# Side-chain substitutions in a nanobody directed at a *Cyanobium gracile* anti-anti-sigma factor

The site considered here, on the anti-anti-sigma regulatory factor (antagonist of anti-sigma factor) of *Cyanobium gracile*, is a largely helical surface where nonpolar side chains lie among charged and polar ones. A nanobody must cover the former without stranding the latter away from water. All structures and binding effects described here are computed predictions, not measurements.

Target: MIHPSGILDEVSGRALLGEVCQALSAGEERVVIACEGITFMDSNGFSALVRCLKKVREAGHRLSLQSPGPQMKMVLEMTGTDKIFEVV

Starting nanobody: EVQLVESGGGTVQPGGSLRLSCEVSGTISSIVAMGWDRQAPGKQRELVATINGLGITNYADSVKGRFAISRDKDKNTVYLEMNNLKPEDTAVYYCDVRRFYFRLGLRSRSWGQGTQVTVSS

Computed backbone of the complex, before any changes:
């Protein structure tokens, strides 16, 4: 399980993608991102999150978001991506 | 504020095709998704299709496989290709623009005046 915290932006988004790729290289079949520590997600952070999903799906695995906060949920809703992310 | 100009509606026979266009102008920097809603007489407005800045699309189940949404970023224009039209597709189709101000956490939606699509023999 991956625990990003604070602002999900361009820099932390690149770090998150790196952690996801490491989990996939370790053979993780379900990658879980614990979102409870994310206080704010900007447009670059959202783009990184979509790239995480793409990487996991390309590997034939599943990505889950755990406990996304209200601002994160609004971003997913407004961008029309709330149905493509599995929320647990 | 944005301005939305829909075009491409009309009357077609069942099985026919139409292409809707929506040109978007004004303050476009906060737009995170564009799409189409529709409203048939006596029914609530429903989502038909959306496309976001990353090219991710969503469709209502009733139109999957028949409708295709696309965007021309250079012209700020969104299109809806409607194929194999059915009488139940008869509705006013509204261009739908979703804006989100990330730093403020504010959201808004804007709809055009609508364009009529009628599918009848």
């Amino acid at each position: 399980m991956i625990h990003p915290s604070g602002i999900l932006d361009e820099v932390s988004g690149r770090a998150l993608l790196g952690e996801v790729c490491q989990a996939l290289s370790a053979g993780e079949e379900r990658v879980v991102i614990a979102c409870e520590g994310i206080t704010f997600m900007d447009s670059n952070g959202f783009s990184a999150l979509v790239r995480c999903l793409k990487k996991v799906r390309e590997a034939g695995h599943r990505l889950s978001l755990q406990s996304p906060g209200p601002q994160m949920k609004m971003v997913l809703e407004m961008t029309g991506t709330d149905k493509i992310f599995e929320v647990v | 504020e944005v301005q939305l100009v829909e075009s491409g509606g009309g009357t077609v026979q069942p099985g026919g095709s139409l292409r809707l266009s929506c040109e978007v102008s004004g303050t476009i920097s906060s737009i995170v998704a564009m799409g189409w809603d529709r409203q048939a007489p006596g029914k609530q407005r429903e989502l038909v299709a959306t496309i976001n800045g990353l090219g991710i699309t969503n469709y209502a189940d009733s139109v999957k496989g028949r409708f295709a949404i696309s965007r021309d970023k250079d012209k700020n224009t969104v299109y809806l290709e409607m194929n194999n039209l059915k009488p139940e597709d008869t509705a006013v189709y509204y261009c739908d623009v979703r804006r989100f101000y990330f730093r403020l956490g504010l959201r808004s939606r804007s709809w055009g005046q609508g364009t009529q699509v009628t599918v009848s023999s």

Numbering is sequential along each chain and follows no antibody scheme. Mutations are always in the nanobody, and each variant is compared with its parent, the best design up to that point.

## N58->Y

The N58->Y variant, modelled with the target, is seemingly a stronger binder. The starting design has no reliable placement, whereas Y58, in CDR2, rests against target K83 and I84. An aromatic ring can cover both isoleucine and the aliphatic stem of lysine, which the short, polar asparagine probably cannot. This variant becomes the parent.

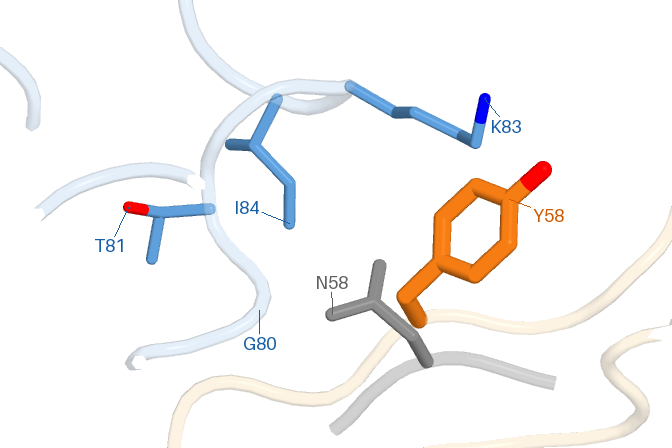
N58->Y near target G80, T81, K83 and I84, with the old side chain gray, the new one orange and target residues blue. The close-ups each come from a single predicted structure, whose polar contacts are dashed; the text follows the consensus of the predictions, so the two can differ.

## R98->Q + R99->N

With R98->Q + R99->N, predicted binding worsens sharply. In the parent's CDR3, R98 hydrogen-bonds to the backbone of target E77 and lies against target M78, which R99 only grazes. The variant has no dependable pose. The shorter, neutral amides may lack the necessary reach, though the two effects cannot be separated.

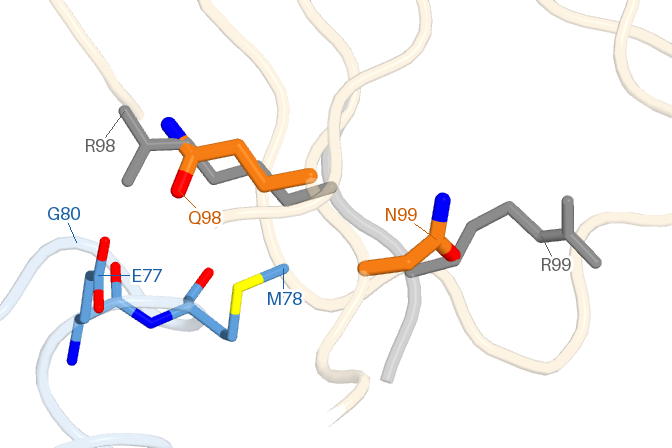
R98->Q + R99->N laid onto the parent's pose, with target E77, M78 and G80.

## G105->T

On introducing G105->T, modelled binding drops steeply. G105, in CDR3, only brushes target M74, yet the variant cannot be placed with confidence. So slight a contact does not explain the loss; the loop may need glycine's backbone freedom or small size.

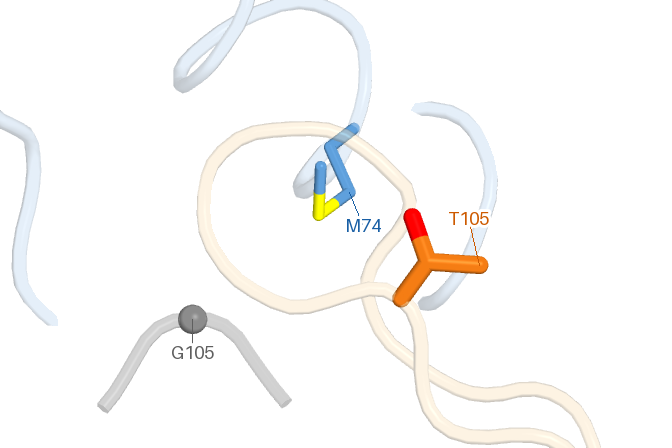
G105->T laid onto the parent's pose, beside target M74.

## R99->L + R107->I

The R99->L + R107->I variant is predicted to bind far less well and is discarded. In the parent, R107 of CDR3 lies across target M74 and M78 and forms a salt bridge with target E77, while R99 is marginal. No reliable pose remains. Isoleucine offers neither arginine's length nor its charge, but R99->L may share responsibility.

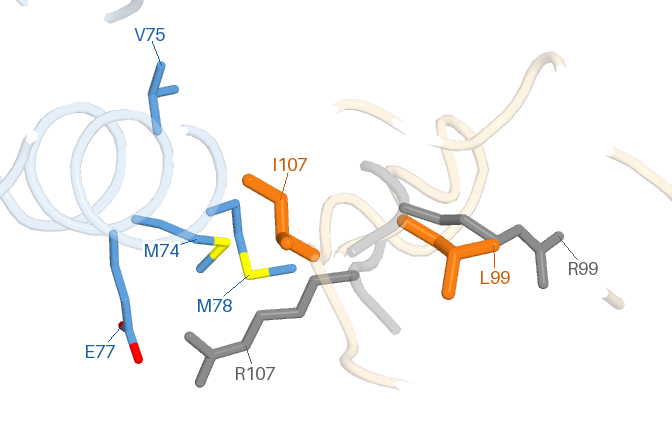
R99->L + R107->I laid onto the parent's pose, with target M74, V75, E77 and M78.

## I56->S

For predicted binding, I56->S is detrimental. I56, in CDR2, sits against target V50 and T81, and with serine the model no longer settles on a pose. A small hydroxyl side chain is presumably a poor cover for valine.

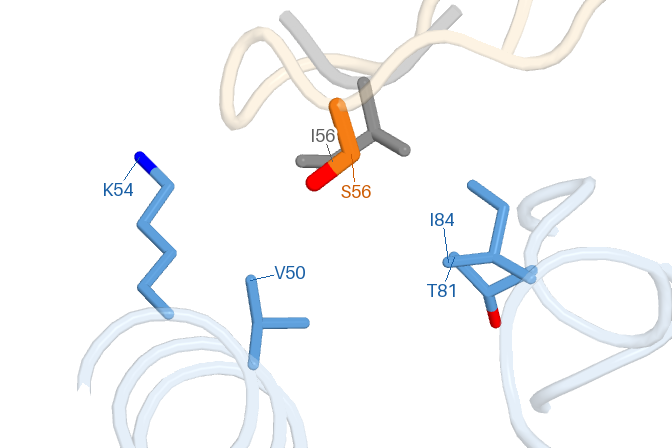
I56->S with target V50, K54, T81 and I84.

## I56->L

Modelled in the complex, the I56->L variant appears to bind more strongly. Leucine keeps the contact with target V50 and gives up target T81, while F102 in the nanobody's CDR3 gains target F46. The residues are isomers, so the benefit probably comes from shape, perhaps through a small shift in how the nanobody sits. L56 is carried forward.

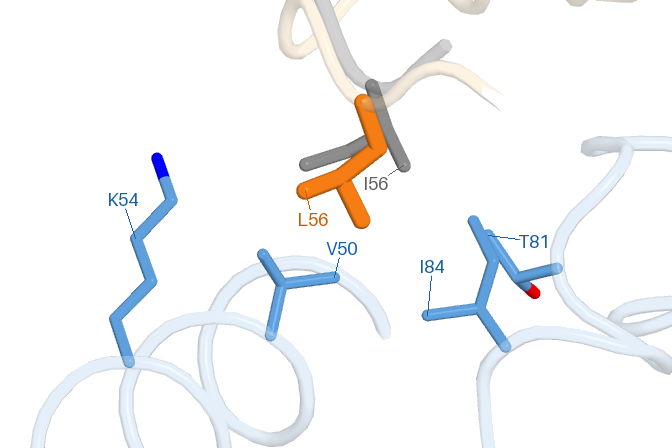
I56->L with target V50, K54, T81 and I84.

## L54->I

The computed consequence of L54->I is much weaker binding. L54, in CDR2, spans target F46, S47 and V50; isoleucine keeps F46 and V50 but loses S47. Branching next to the backbone may shorten its effective reach or strain the loop.

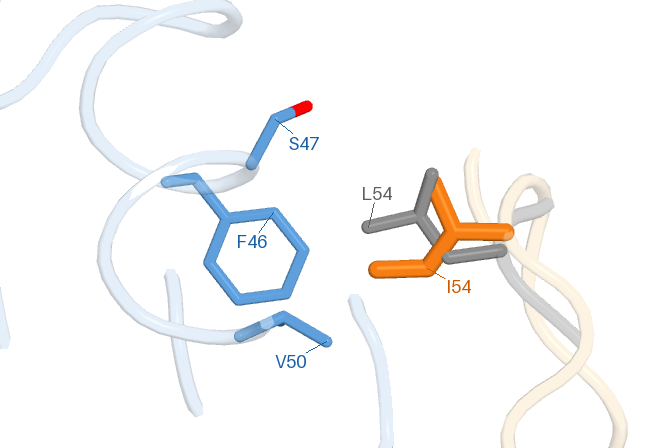
L54->I against target F46, S47 and V50.

## L56->F

With L56->F in place, binding falls markedly in the model. The parent's leucine meets target V50, whereas the variant has no trustworthy placement. The rigid ring may be too large for this position, despite being nonpolar.

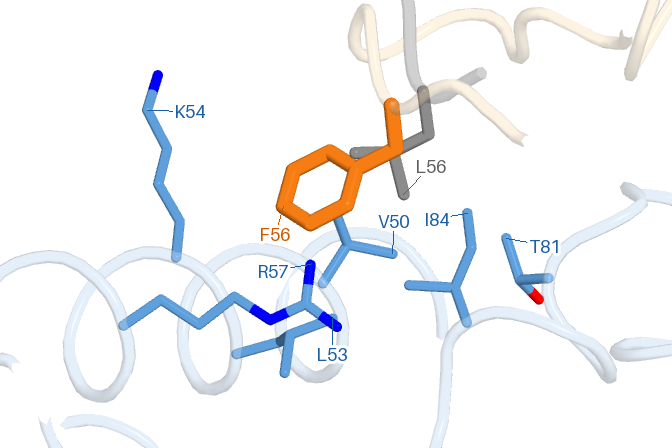
L56->F among target V50, L53, K54, R57, T81 and I84.

## L104->S

The L104->S variant is expected to bind better and becomes the parent. Neither residue makes a persistent target contact from this CDR3 position, and the salt bridge from nanobody R107 to target E77 disappears. The contacts therefore do not explain the gain, although serine may suit an exposed loop position better. The salt bridge is evidently dispensable in this background.

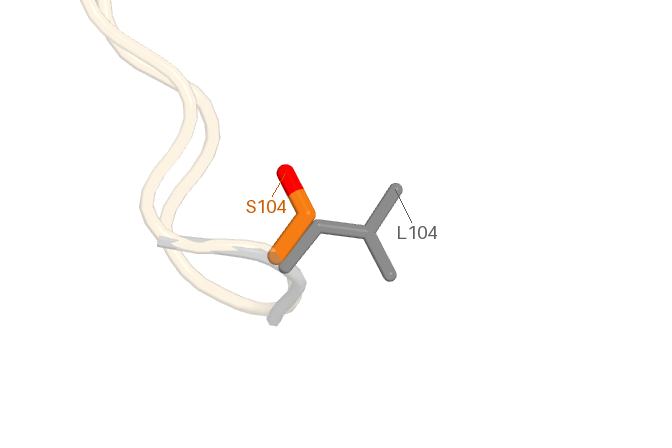
L104->S, with no target residue near enough to be drawn.

## Y58->D + R103->N

In the prediction, Y58->D + R103->N is detrimental to binding. Where tyrosine leans on target K83 and I84, aspartate only skims them and target G80. Position 103, in CDR3, grazes target F40 both before and after. The loss of ring packing is the more visible change, with no salt bridge to K83 to offset it, but neither mutation is tested alone.

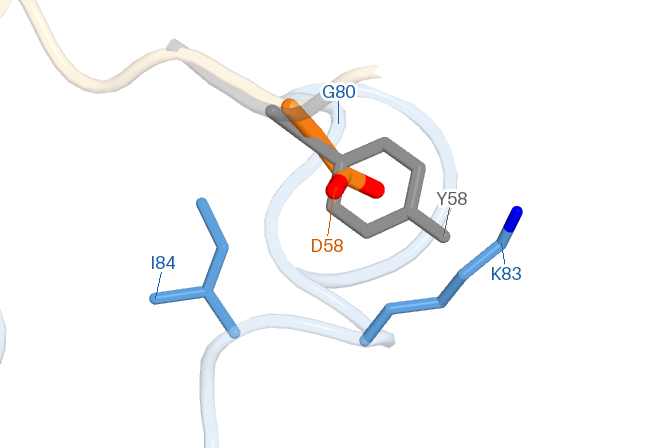
Y58->D near target G80, K83 and I84.

## L56->F in the S104 parent

In this background, the modelled L56->F variant is seemingly a much weaker binder. It does adopt a pose, in which F56 extends beyond target V50 to target L53, K54 and I84, while nanobody Y58 loses I84. The ring appears to compete with its own neighbour, so its wider contacts bring no benefit.

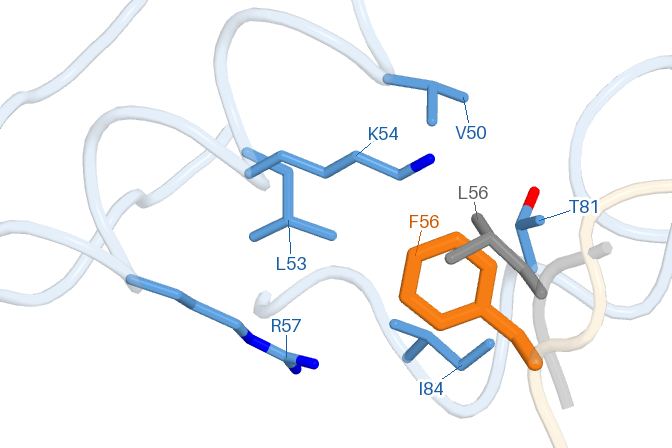
L56->F among target V50, L53, K54, R57, T81 and I84.

## Y58->P

Under Y58->P, predicted binding worsens greatly. Proline retains target I84, which nanobody L56 now also touches, but loses target K83. It offers less surface than an aromatic ring and may also distort the strand at the end of CDR2.

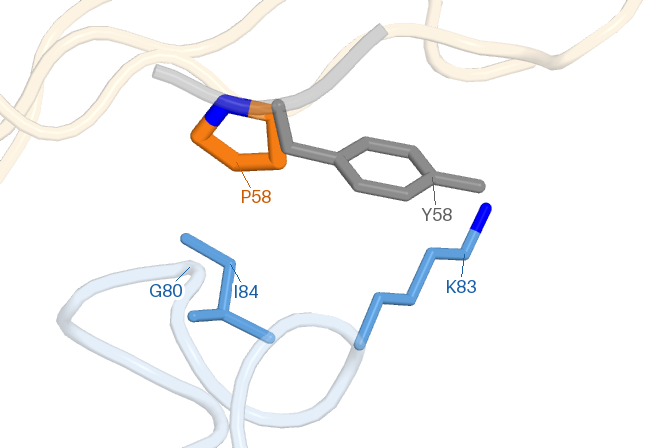
Y58->P near target G80, K83 and I84.

## G53->F + Y58->W

When G53->F + Y58->W is introduced, computed binding rises. G53, in CDR2, has no lasting contact, whereas F53 meets target F46, which nanobody F102 relinquishes. W58 covers target K83 and I84, as tyrosine does. Either the new aromatic pairing or the broader indole could account for the gain, and both mutations are carried forward.

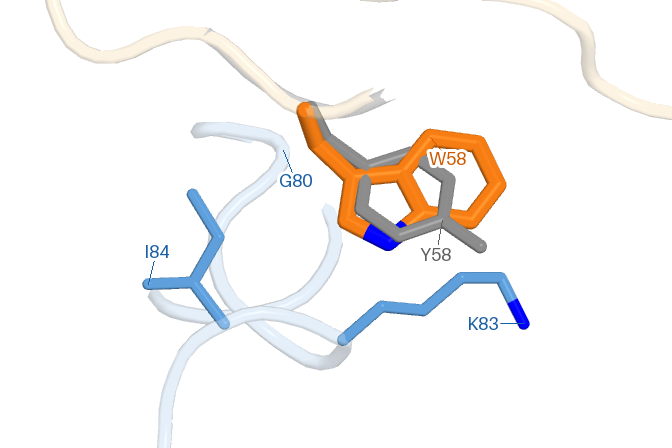
Y58->W near target G80, K83 and I84.

## L54->F

The L54->F variant is predicted to bind less well and is set aside. Phenylalanine keeps target F46 and S47 but loses target V50, while nanobody F102 regains F46. Like isoleucine, it covers only part of leucine's footprint, suggesting that shape matters more here than size.

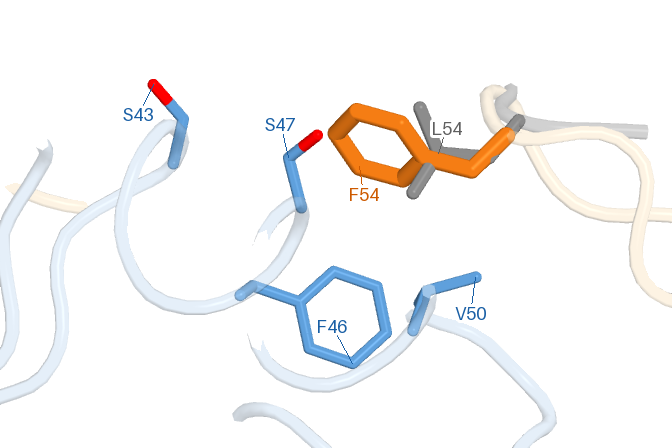
L54->F with target S43, F46, S47 and V50.

## F100->G + F102->I

For modelled binding, F100->G + F102->I is strongly detrimental. F100, in CDR3, covers target M74, V75 and M78, whereas glycine barely reaches M78. I102 keeps the contacts of F102 with target D42, S43 and V75 and adds F46.

Elsewhere, nanobody L106 gains target M78, but nanobody V32, L54 and R107 lose target T79, S47 and M74, respectively. Removing the ring at 100 plausibly leaves a gap that unsettles the interface, although I102 may contribute.

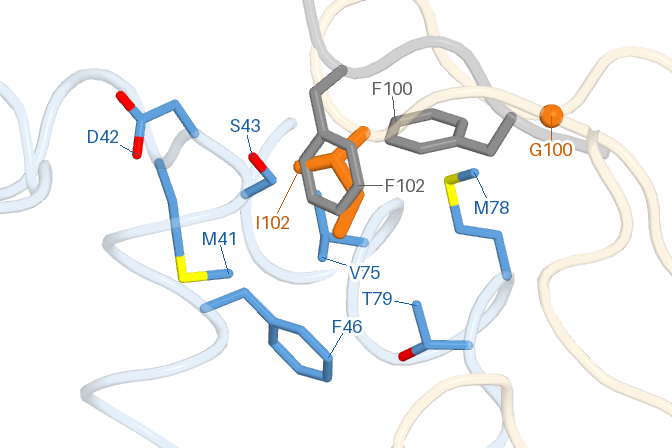
F100->G + F102->I with target M41, D42, S43, F46, V75, M78 and T79.

## R99->Y

The R99->Y variant appears, in the modelled complex, to be a weaker binder. Tyrosine, like arginine, makes only glancing contact with target M78, so the contacts leave the result unexplained. An effect on CDR3 conformation or charge is possible.

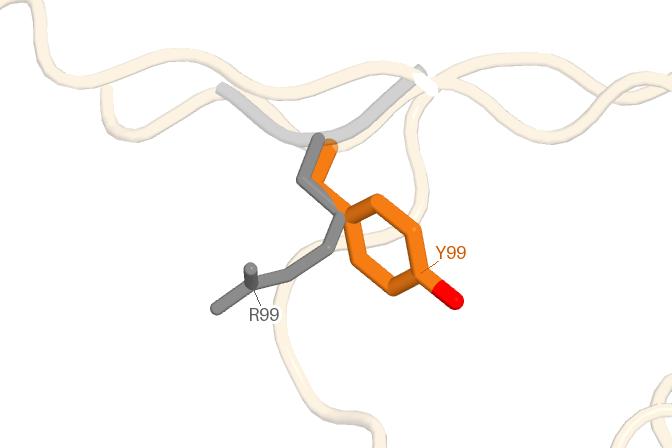
R99->Y, with no target residue near enough to be drawn.

## R98->Y

Following R98->Y, predicted binding worsens severely. Tyrosine still lies against target M78, but the hydrogen bond to the backbone of target E77 is gone. This single mutation suggests that packing alone is insufficient here, and that arginine's long, flexible hydrogen-bond donor is what suits the position.

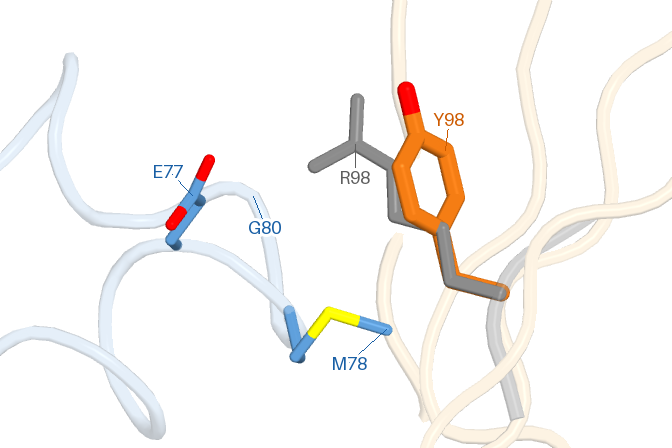
R98->Y with target E77, M78 and G80.

## Final design

The best design carries G53->F + I56->L + N58->W + L104->S. It is predicted to bind far better than the starting nanobody, and its interface is modelled with confidence.

Final nanobody: EVQLVESGGGTVQPGGSLRLSCEVSGTISSIVAMGWDRQAPGKQRELVATINFLGLTWYADSVKGRFAISRDKDKNTVYLEMNNLKPEDTAVYYCDVRRFYFRSGLRSRSWGQGTQVTVSS

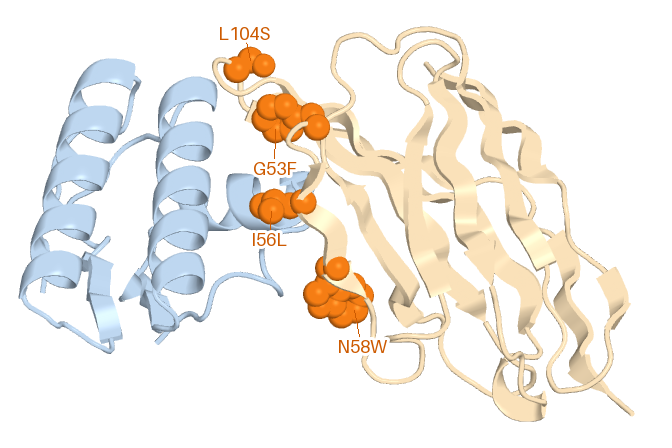
The whole final complex, with the target pale blue, the nanobody pale orange and side chains that differ from the start as orange spheres.

## What the predictions favor at this site

The predictions favor closely fitted nonpolar packing, supported by hydrogen bonds to the target backbone. In CDR2, leucine is preferred at 54, across target F46, S47 and V50, and at 56, against V50. An aromatic ring at 58 suits target K83 and I84, with framework L47 also touching K83. Nanobody F53 is compatible with target F46, although its individual benefit is unresolved.

In CDR3, the favored design keeps F100 over target M74, V75 and M78, F102 against target D42, S43 and V75, and R107 along the two methionines. R98 supplies a hydrogen bond to the backbone of target E77. Nanobody N52 bonds to the backbone of target T79, and V32 and A33 of CDR1 contact the same residue, though these three positions are untested.

The predictions disfavor isoleucine or phenylalanine at nanobody position 54, serine or phenylalanine at 56, proline at 58 and tyrosine at 98. Aspartate at 58 and glycine at 100 are also suspect, on the evidence of paired mutations. Positions with little contact still matter: the models prefer to retain R99 and G105, and favor serine over leucine at 104.